The target is a bacterial transglycosylase SLT domain-containing protein (possibly just one domain of it): MSGSVKYLHFLHHRYFRDPETDELNRWLVTFAACNAGPAKVTRLRTEAGSMGFDPNTWFRNVELVAAKRIGRETVQYVSNIYKRQRRPCNSGGATC

The starting binder is a nanobody: QVQLQESGGGLVQAGGSLRLSCATSTHTDGSLGTAWFRQAPGKEREFVAVLFSPGGNTDYANSVKNRFTISRDNAKNTVYLQMNSLKPEDTAVYYCAALSFSGGPSYDFFYDNWGQGTQVTVSS

Predicted complex (target, then binder):
Amino acid sequence: MSGSVKYLHFLHHRYFRDPETDELNRWLVTFAACNAGPAKVTRLRTEAGSMGFDPNTWFRNVELVAAKRIGRETVQYVSNIYKRQRRPCNSGGATC
Amino acid sequence: QVQLQESGGGLVQAGGSLRLSCATSTHTDGSLGTAWFRQAPGKEREFVAVLFSPGGNTDYANSVKNRFTISRDNAKNTVYLQMNSLKPEDTAVYYCAALSFSGGPSYDFFYDNWGQGTQVTVSS
Repeated sequence: MSGSVKYLHFLHHRYFRDPETDELNRWLVTFAACNAGPAKVTRLRTEAGSMGFDPNTWFRNVELVAAKRIGRETVQYVSNIYKRQRRPCNSGGATC
Repeated sequence: QVQLQESGGGLVQAGGSLRLSCATSTHTDGSLGTAWFRQAPGKEREFVAVLFSPGGNTDYANSVKNRFTISRDNAKNTVYLQMNSLKPEDTAVYYCAALSFSGGPSYDFFYDNWGQGTQVTVSS
């Protein structure tokens, strides 16, 4: 993995590897952890489970607990990343 | 289309300092961070530093650790690269770029919104 994104991959592999979490949601909780810290996100997921939400799904599940416990900043950060997502400009092999 | 804008380059003697600026804007909302890269003549563009937003975590290329510092002034929507103890091998065009998430099916990252660059020349 390129050195410029090692931190993202560290969080993704170290904290969010549950087999029941699909790859999109593992990245979404990873982005939440970039904003709020991995310990805090882990606690939010545990609380979500205890409240009857799915700890393996960010949108409309862990997100709701995050909004309640730590406010809108983390929720907005993850939402903005998701809305902005796009493919690299050289998906055919040409440079960008 | 929309690019980041670098400034602050110039000529400086070895051992000196410069601060580069990268103007960020609403077109970088939803990026995972802002990074600096550099390209010396005849070489490939190389990573220098990244500041992940908004948590403030950073990473640096080994060649610049403890000499360069990346930071952000949220009030000015500007990311800075403070370059201290400059060496002739730091001579390059410096670019800033936004770190972006690629959605499925590959789920990867790439840099976009590259600026036109600012020249840094370090004389011995």

The target site is largely helical, with a hydrophobic patch (V5, L8, L24, W27, F31, I81) beside an arginine-rich loop (R84, R86, R87). The nanobody covers it mainly with CDR3, while CDR2 reaches the target's Y7, N35 and Y77. Numbering is sequential along each chain, not Kabat or IMGT.

All structures and outcomes here are computed, and none has been checked at the bench. Each mutant is compared with the parent sequence, meaning the best design up to that point, and mutations are always in the nanobody.

## Mutant 1: P54R

P54R is inferior by the score, so the parent stays. Like the CDR2 proline, the arginine lies against the target's N35 and Y77, and it adds a salt bridge to target E73. However, the pose shifts, and neighbouring S53 loses its backbone hydrogen bond to Y77. The proline's rigidity may be worth more than the new charge pair.

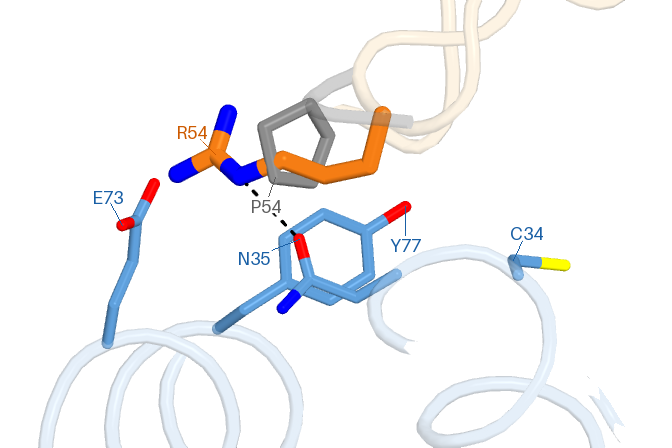
P54R near target N35, E73 and Y77, with the old side chain in gray, the new one in orange and target residues in blue. Only one of the repeated predictions is pictured each time, with dashes for its possible hydrogen bonds; only those that persist from model to model count as bonds in the text.

## Mutant 2: G103F

With G103F, the nanobody is expected to be a stronger binder. The CDR3 glycine only grazes target Q85, whereas the phenylalanine nestles among L24, L28, F31, I81, Y82 and Q85. Burying a ring in this mostly nonpolar pocket probably outweighs the loss of the hydrogen bond from binder N57 to target Y7. This becomes the parent sequence.

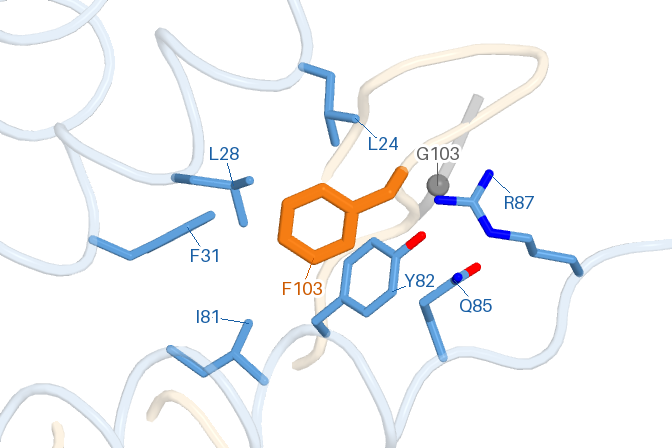
G103F among target L24, L28, F31, I81 and Y82.

## Mutant 3: F101L, G104T

F101L with G104T, both in CDR3, is far inferior by the score. Leucine still meets the target's W27 and F31, threonine only brushes Q85, and binder F103 loses touch with target I81. Leucine may fit the aromatics less well, or the loop may need glycine's flexibility. Neither mutation is kept.

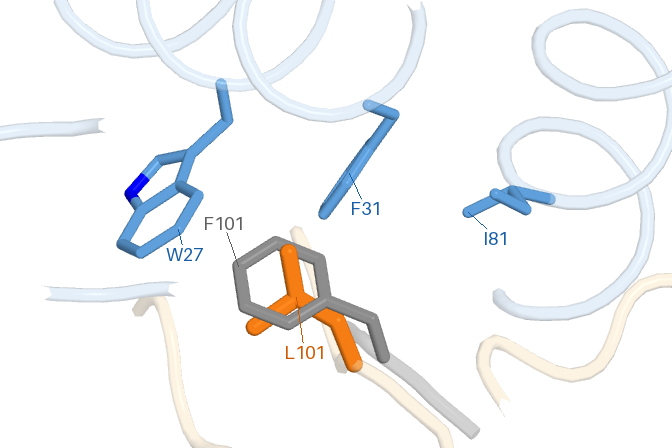
F101L beside target W27, F31 and I81.

## Mutant 4: D29S, S100F

The combination of D29S and S100F is superior by the score. In CDR1, position 29 gives up a backbone hydrogen bond to target R84 and now just skims N80 and R84. In CDR3, position 100 trades its hydrogen bond to R84 for a ring resting against that arginine, a commonly favorable pairing. Binder N57 also regains its bond to target Y7. Neither mutation can be credited alone, and both join G103F in the parent sequence.

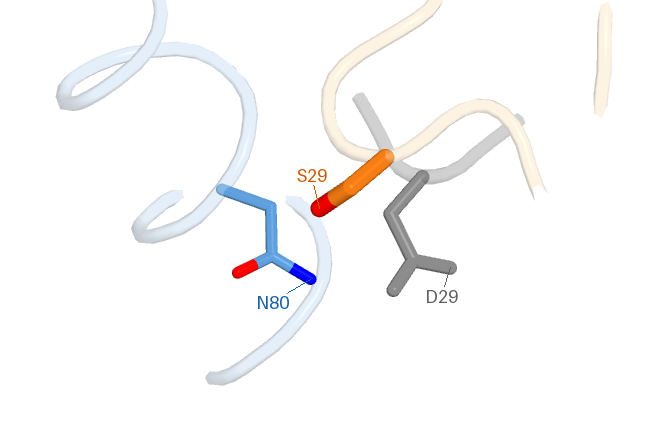
D29S near target N80.

## Mutant 5: F103Y, D108Y

F103Y plus D108Y is expected to be a much weaker binder and is dropped. Y103 keeps the target's L24 and Y82 and reaches Q85, but loses L28, F31 and I81, perhaps because its hydroxyl resists burial. Also in CDR3, D108's salt bridge to target R86 gives way to a tyrosine with no steady partner. Either loss could be responsible.

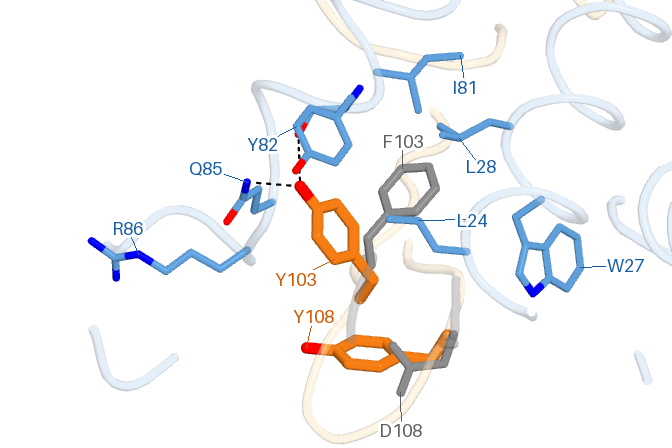
F103Y and D108Y with target L24, L28, I81, Y82 and R86.

## Mutant 6: F101M, F110Y

Pairing F101M with F110Y gives an inferior score, leaving the parent unchanged. Methionine retains the target's W27 and F31, while the CDR3 tyrosine stays against R86 and adds a hydrogen bond to R84. The contacts don't explain the decline, though a flexible methionine may be a poor substitute for a flat ring.

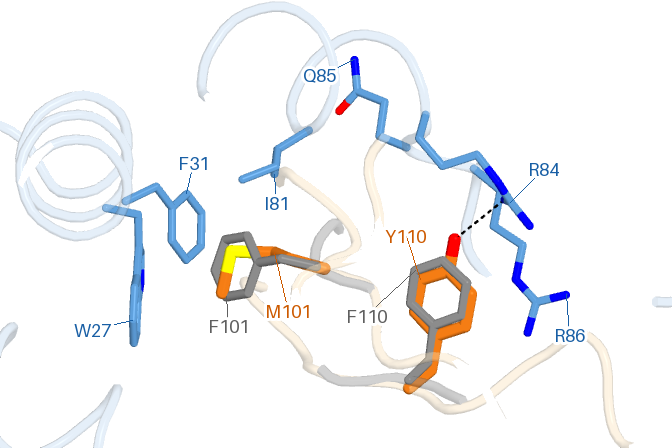
F101M and F110Y near target W27, F31, R84 and R86.

## Mutant 7: L99P

A weaker binder is expected from L99P, which is not kept. The leucine, at the start of CDR3, leans on target V5, while proline makes no lasting contact. Losing this small hydrophobic contact is the likely cost, possibly along with backbone strain.

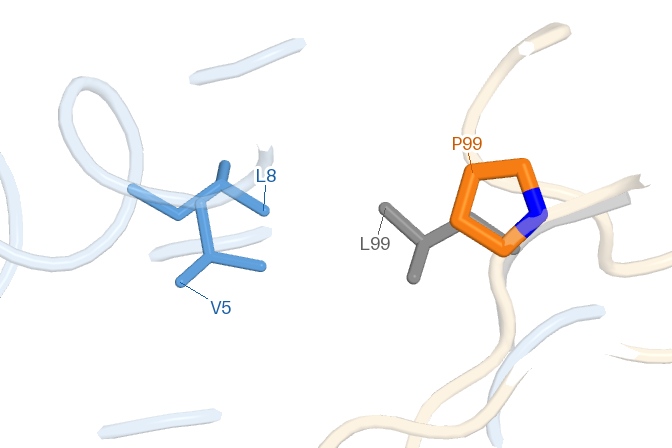
L99P near target V5 and L8.

## Mutant 8: G30F, P54W

G30F with P54W is inferior by the score, and the parent stands. In CDR1, F30 settles against target N80, which glycine hardly reaches. W54 leaves the target's N35 and Y77 for Y7, L8 and C34. Binder F52 loses Y7 and L8, and S53 loses its bond to Y77, so the tryptophan seems to displace existing CDR2 contacts.

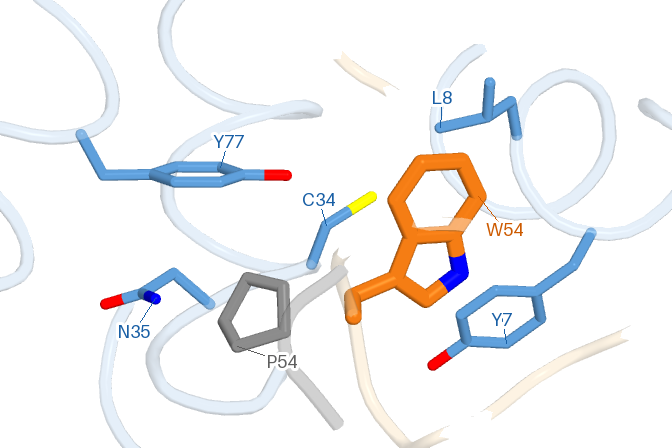
P54W with target Y7, L8, C34, N35 and Y77.

## Mutant 9: F100L, F101Q

F100L and F101Q together are expected to make a far weaker binder and are discarded. The parent's rings lie against target R84 (F100) and target W27 and F31 (F101). The mutant cannot be placed reliably, so its contacts are unknown, but polar glutamine is plausibly a bad match for those aromatics.

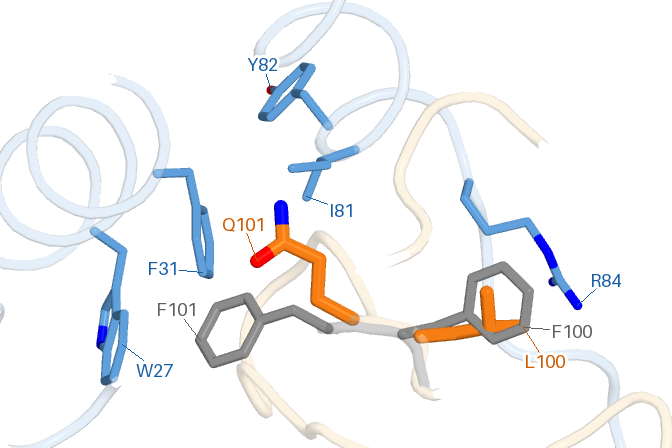
F100L and F101Q laid onto the parent's pose, near target W27, F31 and R84.

## Mutant 10: V50I, F109I

By the score, V50I with F109I is far inferior, so neither carries forward. Position 50, in CDR2, touches target S4 either way. In CDR3, F109 spans the target's V5, L8, H9, W27 and F31, but isoleucine misses H9 and F31, suggesting it is too small. Binder S53 and P54 also lose their hold on target Y77.

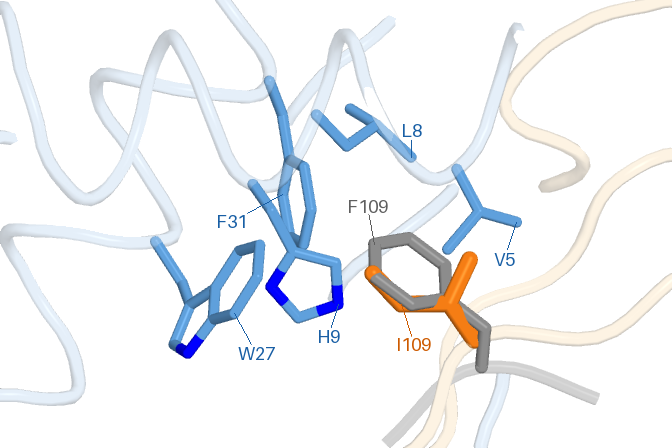
F109I with target V5, L8, H9, W27 and F31.

## Mutant 11: D112L

D112L is expected to be a much weaker binder and is set aside. The CDR3 aspartate forms salt bridges with the target's R84 and R87, whereas leucine finds no stable partner. The pose shifts and binder L99 leaves target V5, suggesting that the charge helps position the whole nanobody.

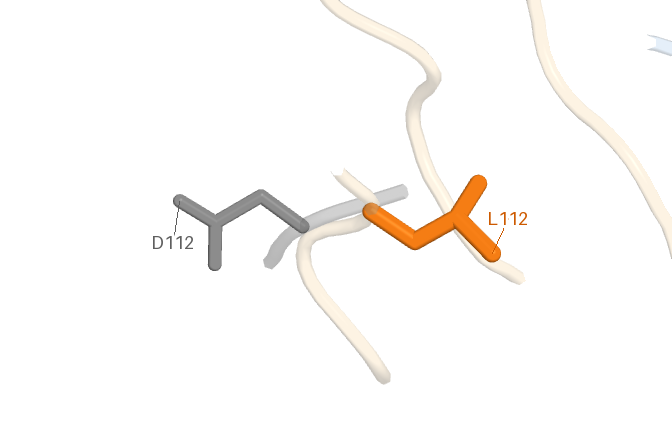
D112L, with the old binder laid onto the new pose and no target residue close enough to draw.

## Mutant 12: L32Y, F109L

L32Y combined with F109L scores as far inferior, and the parent is retained. In CDR1, Y32 keeps leucine's contacts with target F31 and I81, adding L8 and a hydrogen bond to the S4 backbone. L109, however, holds only target V5 and L8, losing H9, W27 and F31, and the pose moves. This again points to a need for a ring at 109, although Y32 may share the blame.

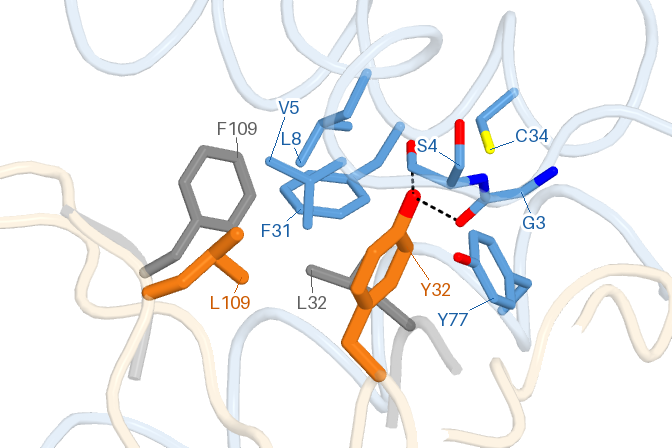
L32Y and F109L near target S4, V5, L8 and F31.

## Mutant 13: D112F

D112F is expected to give a far weaker binder and is not adopted. The salt bridges to target R84 and R87 vanish, the pose shifts, and the ring ends up just brushing target S2 and S4. As with leucine, hydrophobic bulk apparently cannot replace the negative charge.

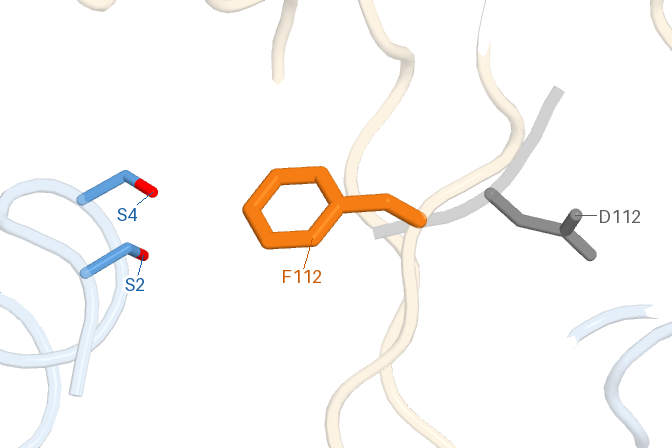
D112F near target S2 and S4, with the old binder laid onto the new pose.

## Mutant 14: P54S, F101L

P54S with F101L is greatly inferior by the score, so the parent stays. Serine keeps the target's N35 and Y77 and adds hydrogen bonds to N35 and the C34 backbone, while L101 still meets W27 and F31. Yet binder S53 loses its bond to target Y77, and binder F109 loses target F31. Both mutants containing F101L fare badly, though neither isolates it.

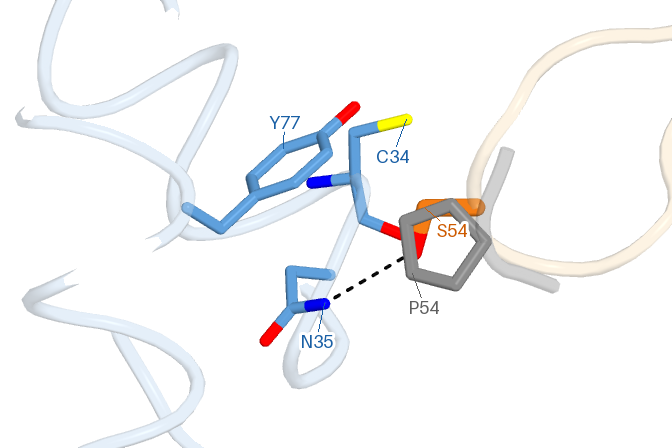
P54S beside target C34, N35 and Y77.

## Mutant 15: L32S, L99V

Much weaker binding is expected for L32S with L99V, and both are dropped. Serine only skims the target's F31 and I81, where leucine sits snugly, and valine has no steady hold on V5. The pose shifts, and binder F109 loses target H9 and W27. The two leucines probably brace the central contacts.

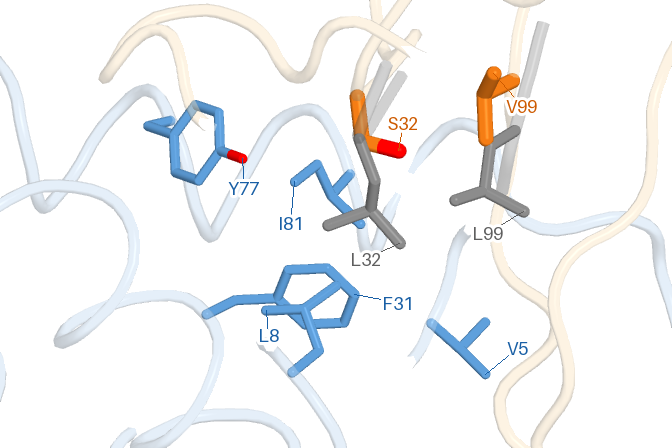
L32S and L99V near target V5, F31 and I81.

## Mutant 16: L99F, Y107H

L99F plus Y107H is far inferior by the score and goes no further. F99 extends from target V5 to S4 and L8, but binder F109 loses target F31, possibly through crowding. In CDR3, Y107 covers the target's E23, L24 and W27, whereas the smaller, more polar histidine keeps only E23.

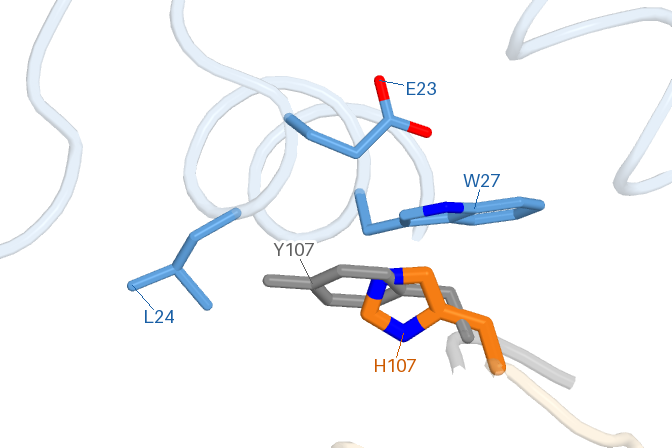
Y107H with target E23, L24 and W27.

## Mutant 17: G30T, S102M

G30T with S102M is expected to be a far weaker binder, leaving the parent in place. T30 in CDR1 rests against target N80, and M102 in CDR3 against target R86, where the original residues scarcely make contact. These gains don't explain the outcome, and altered loop conformations are only a guess.

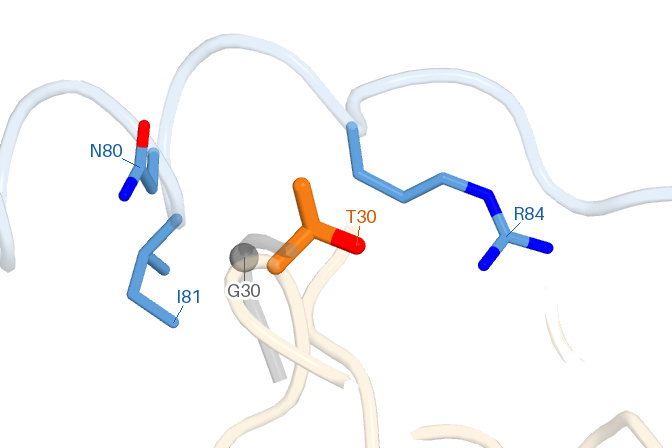
G30T near target N80, I81 and R84.

## Mutant 18: F110T

F110T is far inferior by the score and is not kept. Phenylalanine lies against target R86, while threonine makes no steady contact. With no other contact changing, the ring against this arginine appears to matter a great deal.

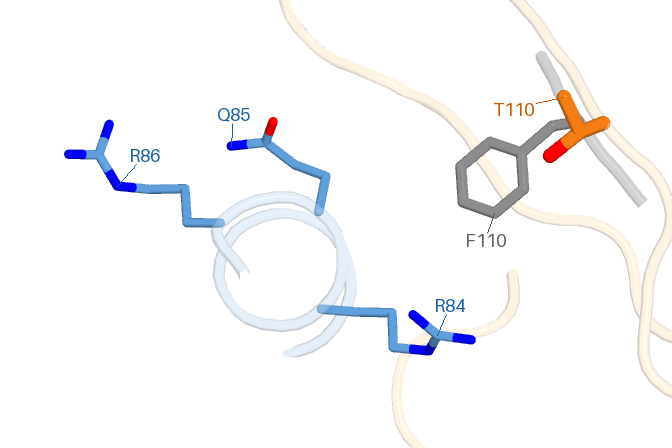
F110T near target R84, Q85 and R86.

## What the target wants

The best design is mutant 4, which carries D29S, S100F and G103F. Its interface is confidently modelled, and it is expected to be a much stronger binder than the starting nanobody: QVQLQESGGGLVQAGGSLRLSCATSTHTSGSLGTAWFRQAPGKEREFVAVLFSPGGNTDYANSVKNRFTISRDNAKNTVYLQMNSLKPEDTAVYYCAALFFSFGPSYDFFYDNWGQGTQVTVSS

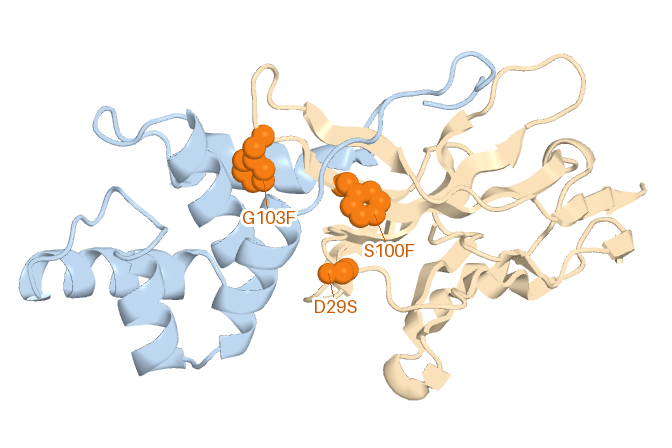
The whole final complex, with the target in pale blue, the binder in pale orange and the side chains that differ from the start as orange spheres.

The predictions favor aromatic CDR3 side chains over the target's hydrophobic patch. The clearest case is binder F103, in the pocket formed by target L24, L28, F31, I81 and Y82. Binder F101, Y107 and F109 cluster around target W27 and also look worth keeping, although each is changed only alongside another mutation. Leucines at binder positions 32 and 99 seem to suit the patch's edges.

At the target's arginine loop, the predictions favor both acids and rings. Single mutations support binder D112 against R84 and R87, and binder F110 against R86. The evidence for D108 and F100 comes only from paired changes. In CDR2, proline at 54 is preferred, since every mutant replacing it loses the bond from binder S53 to target Y77.

The changes to avoid, going by these predictions, are shrinking the central rings, making D112 hydrophobic, and adding hydrogen bonds or salt bridges at the expense of existing packing.